# Exploring nanobody mutations against adenosyl-chloride synthase

Target, bacterial adenosyl-chloride synthase: MRGAIDILDVRFGSFWTSITREEFYKLEPEFGDRFEVTIYHADMLVYQNQVVYGKSFADVRIGQPILYINSLYRLGLAINQGSFAKAYNVGVGSSWTIEIKKIEG

Starting nanobody, numbered sequentially along its chain: EVQLVESGGGVVQPGGSLRLSCAASGFTLSSYAMYWYRQAAGIERELIASISTEGKASYVDSVKGRFTISRDNSENTMYLQMNSLRAEDTGLYYCAKPANFYGPSFPPSPDDYYVWGQGTLVTVSS

Co-folded model of the target and the binder:
């Protein structure tokens, strides 16, 4: 599934996508499931890796990325005690696309 | 141990071609997105090409149409075919793999999120 990167939380360097909780739940996610996260800036692939879905940052080790549902019921991406935006030079706006695919197995 | 070893750099004339190789060990190359970066003297590394786990290539505008990223999964090796080389392509070329986990070194720097090779030098001069 696909979305945009709408908001950068400058306090934590995390970002919130346009993917709603309801859209994400169509993938039938459970905490601990892994997802392939792909981020494009325009046509350039900037990030692609497997990221775990969890309920809080403490569900992953320090420095590891996490997918989570934020307080606005949107899918968010963060690094526990780090900055995802700084680590991978990810910005916000209409040129930034995120794609999410559940990893089966 | 995860390692990346670049090769194929050299001195060429403008308009010439080179093929860079990135030999991977300690992991299956096709399981990860892979990247080519370059670094000219006095400048930070810049991302120039990527290949997704599905094999989809992407490029920055300055190399699009001249460079081709590819991989050979049976040899666990990634390539960068560079054609129509220009003087501004001179630099040290690195391949990169996403790191699998980040240790307790805190805060992590951007270099900590990738495994890098040693680099191979490309010089384009007349």
């Amino acid at each position: 599934m696909r979305g945009a990167i709408d908001i950068l939380d400058v306090r934590f360097g995390s970002f919130w996508t346009s993917i709603t909780r309801e859209e994400f739940y169509k993938l039938e996610p459970e905490f601990g499931d892994r997802f392939e996260v792909t981020i494009y800036h325009a046509d350039m692939l900037v990030y692609q890796n497997q990221v775990v879905y969890g309920k809080s940052f403490a569900d992953v080790r320090i420095g590891q990325p996490i997918l989570y549902i934020n307080s606005l019921y949107r899918l968010g991406l963060a690094i526990n005690q780090g900055s995802f935006a700084k680590a991978y030079n990810v910005g916000v706006g209409s040129s930034w696309t995120i794609e999410i695919k559940k990893i089966e197995g | 141990e995860v390692q990346l070893v670049e090769s194929g750099g050299g001195v060429v004339q403008p308009g010439g071609s080179l093929r860079l190789s990135c030999a991977a060990s300690g992991f299956t190359l096709s399981s990860y997105a892979m990247y080519w970066y370059r670094q000219a003297a006095g400048i930070e590394r810049e991302l120039i090409a990527s290949i997704s786990t599905e094999g989809k290539a992407s490029y920055v505008d300055s190399v699009k149409g001249r460079f081709t990223i590819s991989r050979d999964n049976s040899e666990n090796t990634m390539y960068l075919q560079m054609n129509s080389l220009r003087a501004e392509d001179t630099g040290l070329y690195y391949c990169a793999k996403p790191a699998n986990f980040y240790g307790p070194s805190f805060p992590p720097s951007p270099d900590d999120y990738y495994v890098w090779g040693q680099g191979t030098l490309v010089t384009v001069s007349s």

All structures and binding effects described here are computed rather than measured.

## Candidate 1

The starting nanobody, our template, receives arginine in place of Pro110, a CDR3 residue that grazes target Lys86 and Ala87. Calculations indicate that the mutation is neutral toward complex formation, so the template stays. Arginine rests against Ala87, but this closer contact apparently adds little.

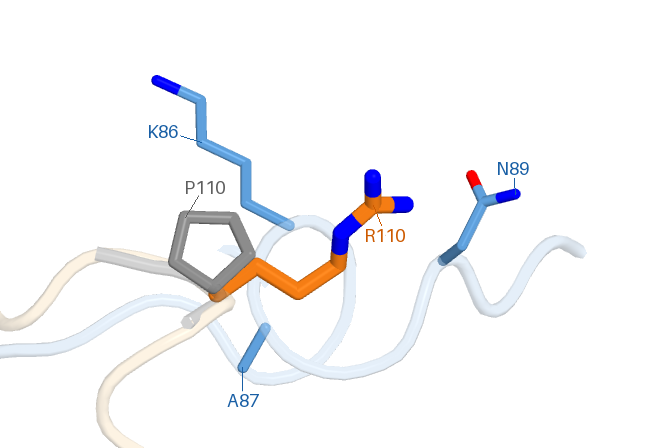
Arginine (orange) in place of Pro110 (gray), with target Lys86, Ala87 and Asn89 in blue. Each close-up shows one of several predicted models, with close polar atoms joined by dashes; only those that persist from model to model count as bonds in the text.

## Candidate 2

Next comes tryptophan in place of Pro110, beside the same target helix. Here is what it does to the binder: it leaves predicted affinity about unchanged, and is set aside. The large ring also lies against target Ala87, suggesting that extra bulk earns little here.

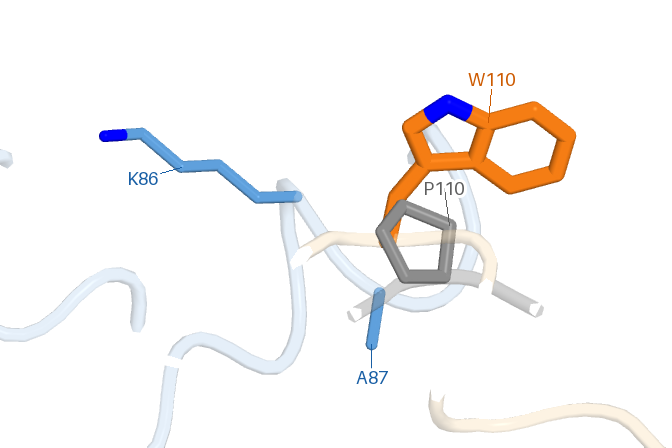
Tryptophan in place of Pro110, with target Lys86 and Ala87.

## Candidate 3

Now consider leucine in place of Pro110, again near target Lys86 and Ala87. Put simply, the binder is predicted to stick much as before, and proline stays. Leucine only skims those residues, while binder Leu47 gains contact with target Val46. Tolerance of such different side chains suggests a peripheral position.

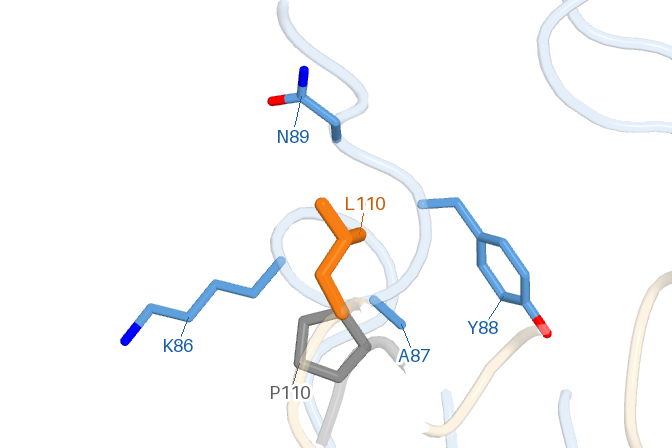
Leucine in place of Pro110, with target Lys86, Ala87, Tyr88 and Asn89.

## Candidate 4

This candidate has proline in place of Phe106, a CDR3 residue that brushes target Ile62. Its status: predicted affinity improves, and it becomes the template.

Pro106 nestles against target loop residues Ile62, Gln81 and Gly82, and binder Leu47 meets target Val46. The compact ring may fit this surface better than phenylalanine while also restraining the CDR3 backbone.

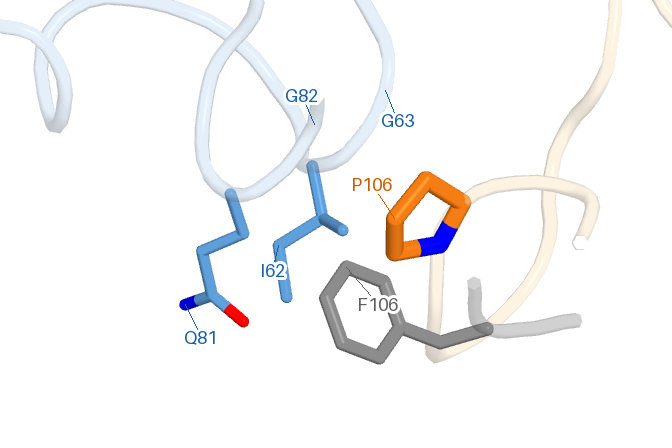
Proline in place of Phe106, with target Ile62, Gly63, Gln81 and Gly82.

## Candidate 5

Here asparagine goes in place of each of Ser52, Pro98 and Tyr102. In CDR2, Ser52 lightly touches target Leu45 and Gln48. In CDR3, Pro98 grazes target Gln48 and Asn49, and Tyr102 leans on target Arg61. Of template and candidate, the better predicted binder is the candidate, by far. All three mutations join Pro106 in the template.

Asn52 remains a marginal contact, Asn98 settles against Asn49, and Asn102 adds a hydrogen bond to Arg61. Elsewhere, binder Tyr35 meets target Tyr47, binder Asn100 hydrogen-bonds to target Gln64, and binder Glu54 no longer sits near the like-charged target Glu36. Better polar pairing and less repulsion plausibly help, though no single mutation can take the credit.

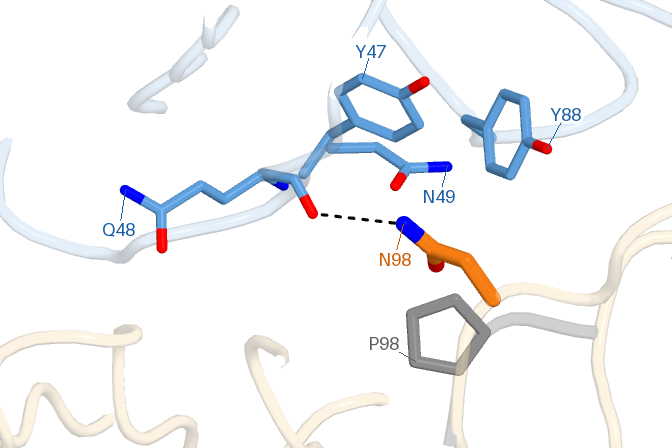
Asparagine in place of Pro98, with target Tyr47, Gln48, Asn49 and Tyr88.

## Candidate 6

Take alanine in place of Ser58. This CDR2 serine sits against target Met44 and hydrogen-bonds to the backbone of target Leu45. Calculations indicate that the mutation strongly disfavors complex formation, so serine stays. No reliable bound arrangement emerges. Because alanine removes only the hydroxyl, the bond to the target strand is probably important.

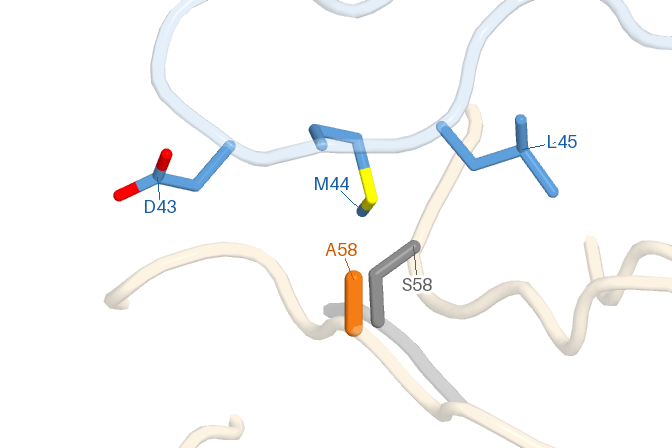
Alanine in place of Ser58, with target Asp43, Met44 and Leu45.

## Candidate 7

This candidate combines isoleucine in place of Ser58, isoleucine in place of Tyr113 and phenylalanine in place of Tyr114. The serine bonds to target Leu45, Tyr113 covers target Ile79, Ala87 and Tyr88, and Tyr114 also meets Tyr88. Here is what the combination does: it sharply lowers predicted affinity, and is dropped.

Its contacts cannot be assigned with confidence. Losing the serine hydroxyl could be enough, leaving the effects of the tyrosine mutations unknown.

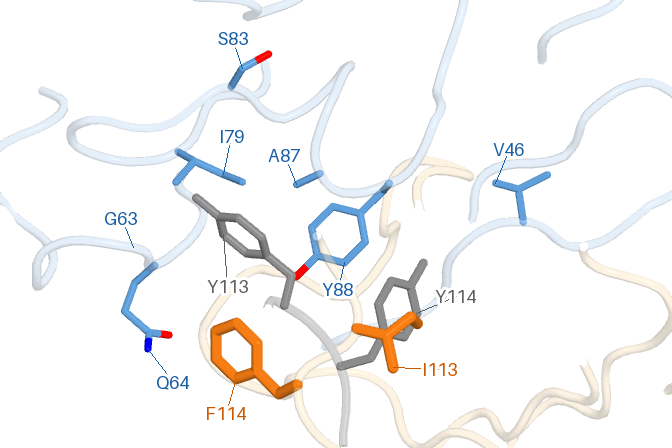
Isoleucine in place of Tyr113 and phenylalanine in place of Tyr114, overlaid on the template's pose, with target Ile79, Ala87 and Tyr88.

## Candidate 8

Now try tyrosine in place of Ile51, tryptophan in place of Ser58 and glutamine in place of Asn100. Ile51 skims target Leu45, Ser58 bonds to that residue's backbone, and Asn100 bonds to target Gln64. Put simply, this binder is expected to stick far less tightly, and the template stands.

Its placement on the target is uncertain. Two hydrogen-bonding residues change as CDR2 gains bulk, and any of these changes might contribute.

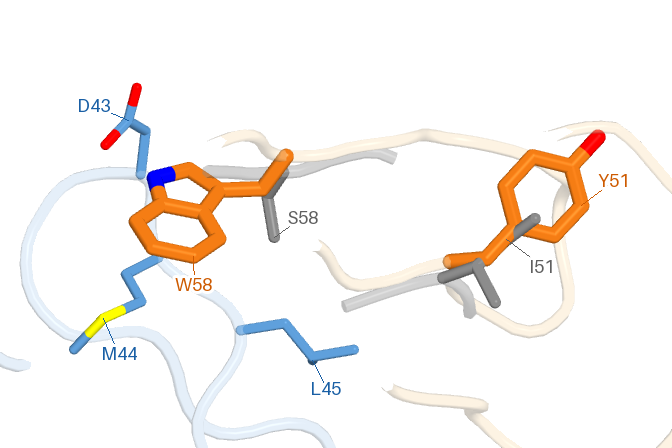
Tryptophan in place of Ser58 and tyrosine in place of Ile51, with target Asp43, Met44 and Leu45.

## Candidate 9

The mutations are phenylalanine in place of Tyr35, aspartate in place of Asn98 and glutamate in place of Phe101. Tyr35, in CDR1, contacts target Tyr47 and hydrogen-bonds to the target's Gln48 backbone. Asn98 meets target Asn49, while Phe101 lies on target Ile62 and Gly63 and bonds through its backbone to Gln64. The status: predicted affinity is greatly diminished, so none is kept.

No dependable complex is found. Removing a bonding hydroxyl, losing an aromatic contact and adding negative charges are all possible causes.

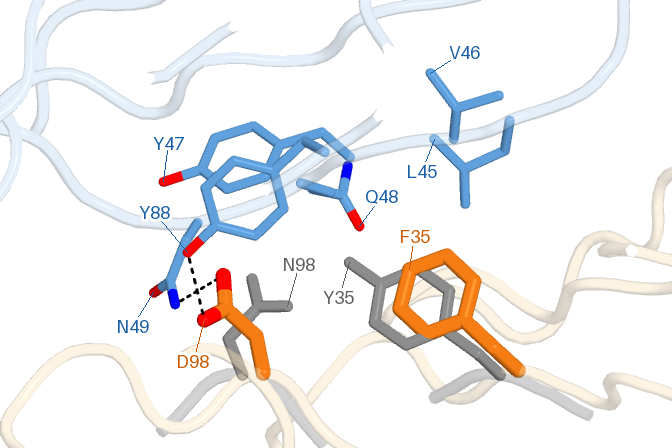
Aspartate in place of Asn98 and phenylalanine in place of Tyr35, with target Leu45 through Asn49 and Tyr88.

## Candidate 10

CDR3 receives phenylalanine in place of Asn98, tyrosine in place of Asn102 and arginine in place of Pro110. The old residues contact target Asn49, Arg61 and the Lys86–Ala87 pair, respectively. Of the two designs, the template is much the better predicted binder and is retained.

Phe98 reaches target Tyr47, Asn49 and Tyr88, and Arg110 hydrogen-bonds to target Asn89 and the Lys86 backbone. However, Tyr102 leaves Arg61, and binder Thr53 and Asn100 lose their bonds to target Glu36 and Gln64. Since Arg110 alone is neutral in the starting nanobody, the other mutations are the likelier cause.

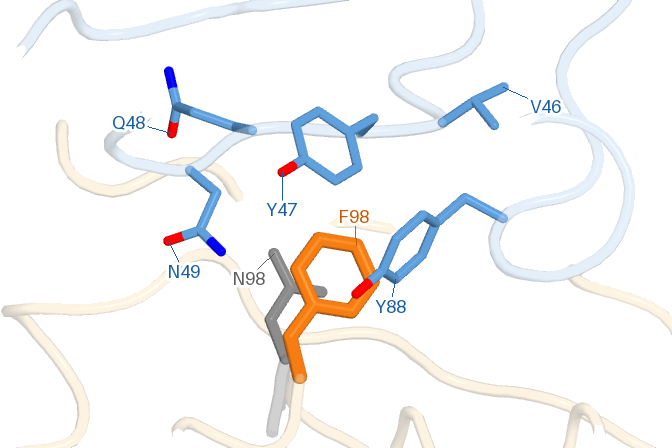
Phenylalanine in place of Asn98, with target Val46 through Asn49 and Tyr88.

## Candidate 11

Glutamine in place of Asn98 lengthens the side chain resting on target Asn49. Calculations indicate little effect on complex formation, and asparagine stays.

Gln98 hydrogen-bonds to the target backbone at Val46 and Gln48 and contacts target Tyr47 and Tyr88. Its neighbors gain bonds too, but binder Ala33 loses target Gln48, and binder Thr53 loses its bond to target Glu36. Gains and losses appear to cancel.

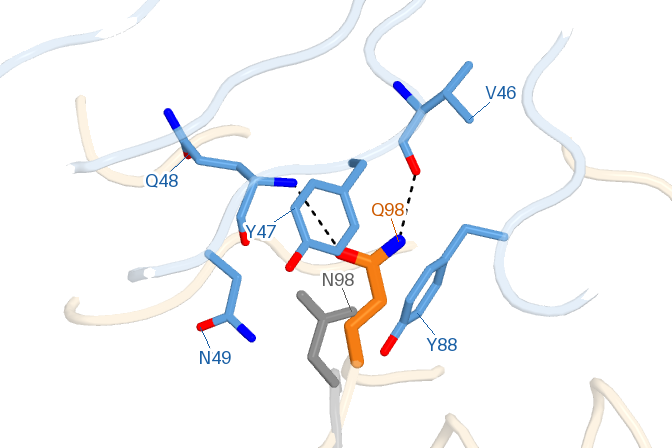
Glutamine in place of Asn98, with target Val46 through Asn49 and Tyr88.

## Candidate 12

Consider leucine in place of Ser58, which touches target Met44 and bonds to the Leu45 backbone. What it does is cut predicted affinity steeply, so it is rejected. No trustworthy binding geometry results. Small alanine and larger leucine both fare badly, which points to the missing hydroxyl more than to size.

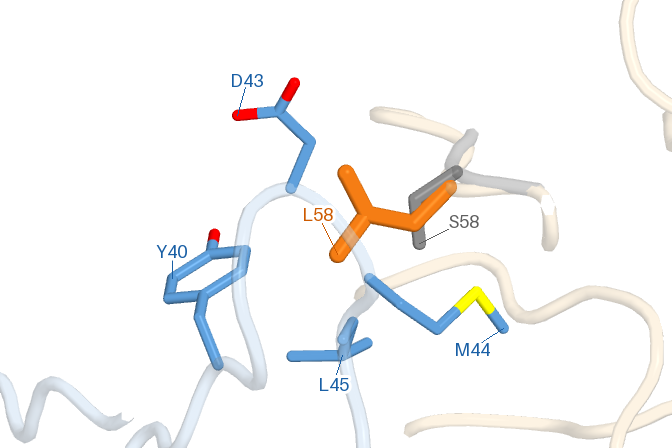
Leucine in place of Ser58, overlaid on the template's pose, with target Tyr40, Asp43, Met44 and Leu45.

## Candidate 13

Isoleucine in place of Tyr114 changes a CDR3 residue lying against target Tyr88. Put simply, the modelled binder sticks far less tightly, and tyrosine stays. Ile114 only brushes target Ala87 and Tyr88, while binder Asn98 trades target Asn49 for Tyr47 and Tyr88. A short, branched side chain probably cannot replace the ring's reach and flat face.

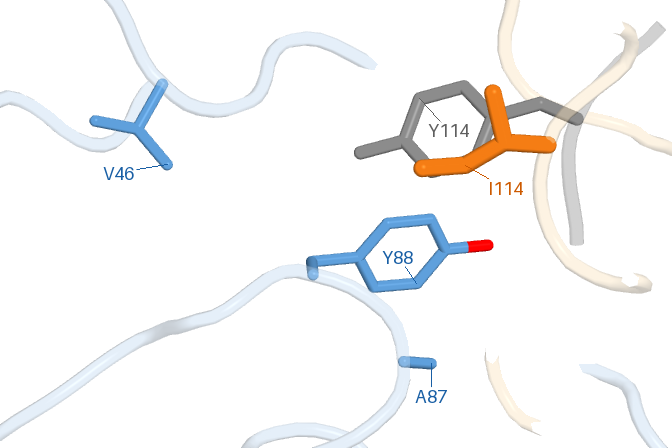
Isoleucine in place of Tyr114, with target Val46, Ala87 and Tyr88.

## Candidate 14

Next is serine in place of Thr53, a CDR2 residue that hydrogen-bonds to target Glu36 and Gln48. Its status: predicted affinity is retained, and the template is unchanged. Serine preserves both the side-chain and backbone bonds, so threonine's methyl group seems dispensable.

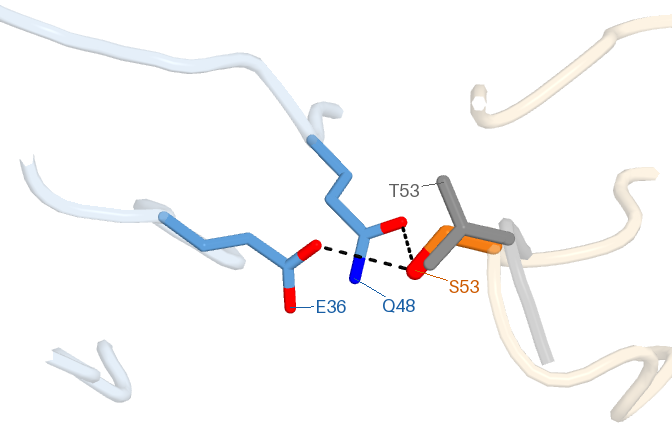
Serine in place of Thr53, with target Glu36 and Gln48.

## Candidate 15

This candidate has leucine in place of both Ala33 and Tyr35, and glycine in place of Ser105. Ala33 touches target Gln48, Tyr35 engages target Tyr47 and Gln48, and Ser105 grazes target Ile62. Of the two designs, the better predicted binder is the template, by a wide margin, so it stays.

The nanobody shifts on the target. Leu33 meets target Leu45 and Tyr47, Leu35 scarcely reaches target Val46, and Gly105 has no lasting contact. Added bulk at position 33 and the lost Tyr35 bond may together unsettle the fit along the strand.

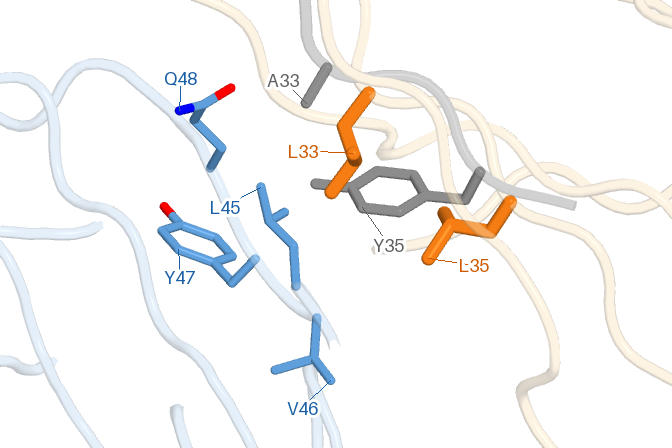
Leucine in place of both Ala33 and Tyr35, with target Leu45 through Gln48.

## Candidate 16

Now try asparagine in place of Ala33, tryptophan in place of Tyr35 and leucine in place of Ser105, again facing target Gln48, Tyr47 and Ile62. Regarding this trio, the prediction is much looser binding, and none is adopted. The bound structure is unresolved, so contacts offer no explanation, although crowding in CDR1 is plausible.

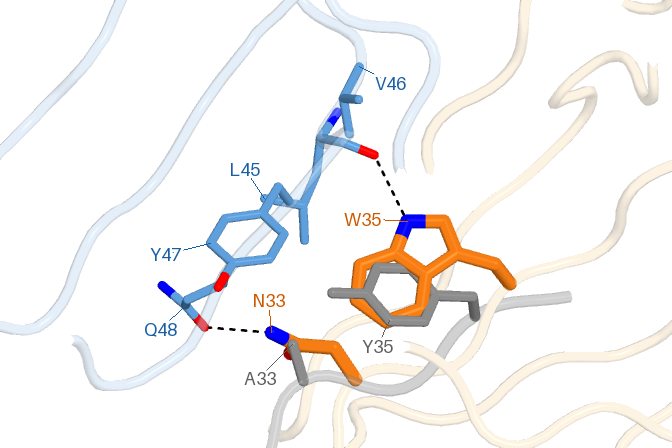
Tryptophan in place of Tyr35 and asparagine in place of Ala33, with target Leu45 through Gln48.

## Candidate 17

Glutamine in place of Asn52 extends a CDR2 side chain that lightly touches target Tyr40, Leu45 and Gln48. Calculations indicate that it strongly disfavors complex formation, so asparagine stays. No convincing placement emerges, and asparagine's faint contacts do not explain so large an effect. Local space or loop shape may matter.

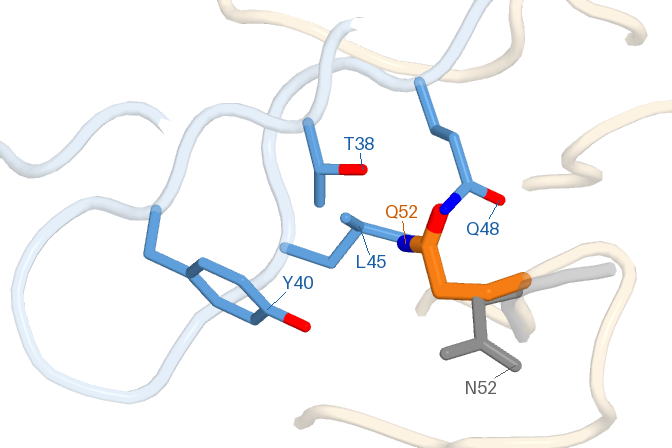
Glutamine in place of Asn52, overlaid on the template's pose, with target Thr38, Tyr40, Leu45 and Gln48.

## Candidate 18

Here aspartate goes in place of both Asn52 and Asn98, with glycine in place of Tyr113. Asn52 skims target Tyr40, Leu45 and Gln48, Asn98 meets target Asn49, and Tyr113 covers target Ile79, Ala87 and Tyr88. Here is what they do: they greatly lower predicted affinity, and are discarded.

Asp52 remains marginal, and Asp98 touches Asn49 and Tyr88. Gly113 makes a backbone bond to Tyr88 but loses the ring's packing. That loss, greater flexibility or the cost of partly burying new charges could be responsible.

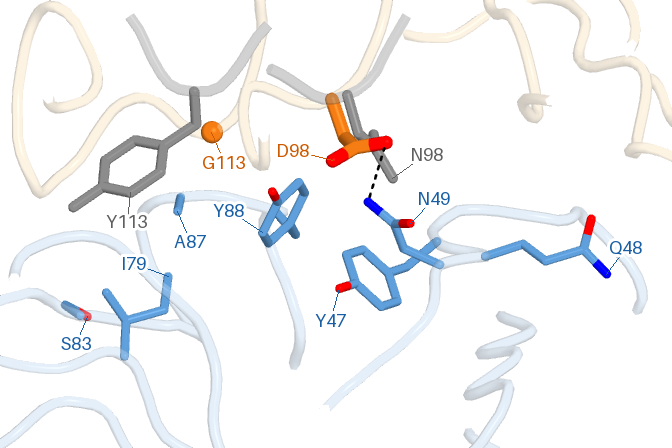
Aspartate in place of Asn98 and glycine in place of Tyr113, with target Asn49, Ile79, Ala87 and Tyr88.

## What the predictions favor

The best design is candidate 5, with proline in place of Phe106 and asparagine in place of Ser52, Pro98 and Tyr102. Its predicted binding far exceeds the starting nanobody's, with moderate confidence in the modelled interface.

Final sequence: EVQLVESGGGVVQPGGSLRLSCAASGFTLSSYAMYWYRQAAGIERELIASINTEGKASYVDSVKGRFTISRDNSENTMYLQMNSLRAEDTGLYYCAKNANFNGPSPPPSPDDYYVWGQGTLVTVSS

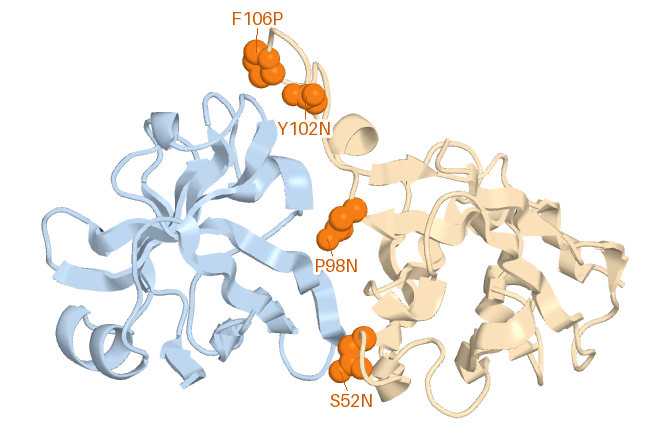
The whole final complex, with the target pale blue, the binder pale orange and side chains that differ from the start as orange spheres.

The predictions favor a binder that hydrogen-bonds to the backbone of the target's Met44–Asn49 strand, here through the hydroxyls of Tyr35, Ser50 and Ser58. The evidence is clearest for Ser58. At binder position 53, either threonine or serine serves target Glu36 and Gln48.

In CDR3, they favor proline at 106 against target Ile62 and Gln81, and tyrosine at 114 against target Tyr88. Binder Phe101 and Tyr113 add aromatic packing and Asn100 bonds to target Gln64, though none is tested alone. Asparagines at 52, 98 and 102 are favored as a group, with Asn102 bonding to target Arg61. Position 98 also accepts glutamine, and position 110 tolerates varied side chains without benefit.

The predictions argue against nonpolar residues at binder position 58, glutamine at 52 and isoleucine at 114. Added acidic residues and remodelling of Ala33 and Tyr35 also fare poorly, though they are tested only in combinations.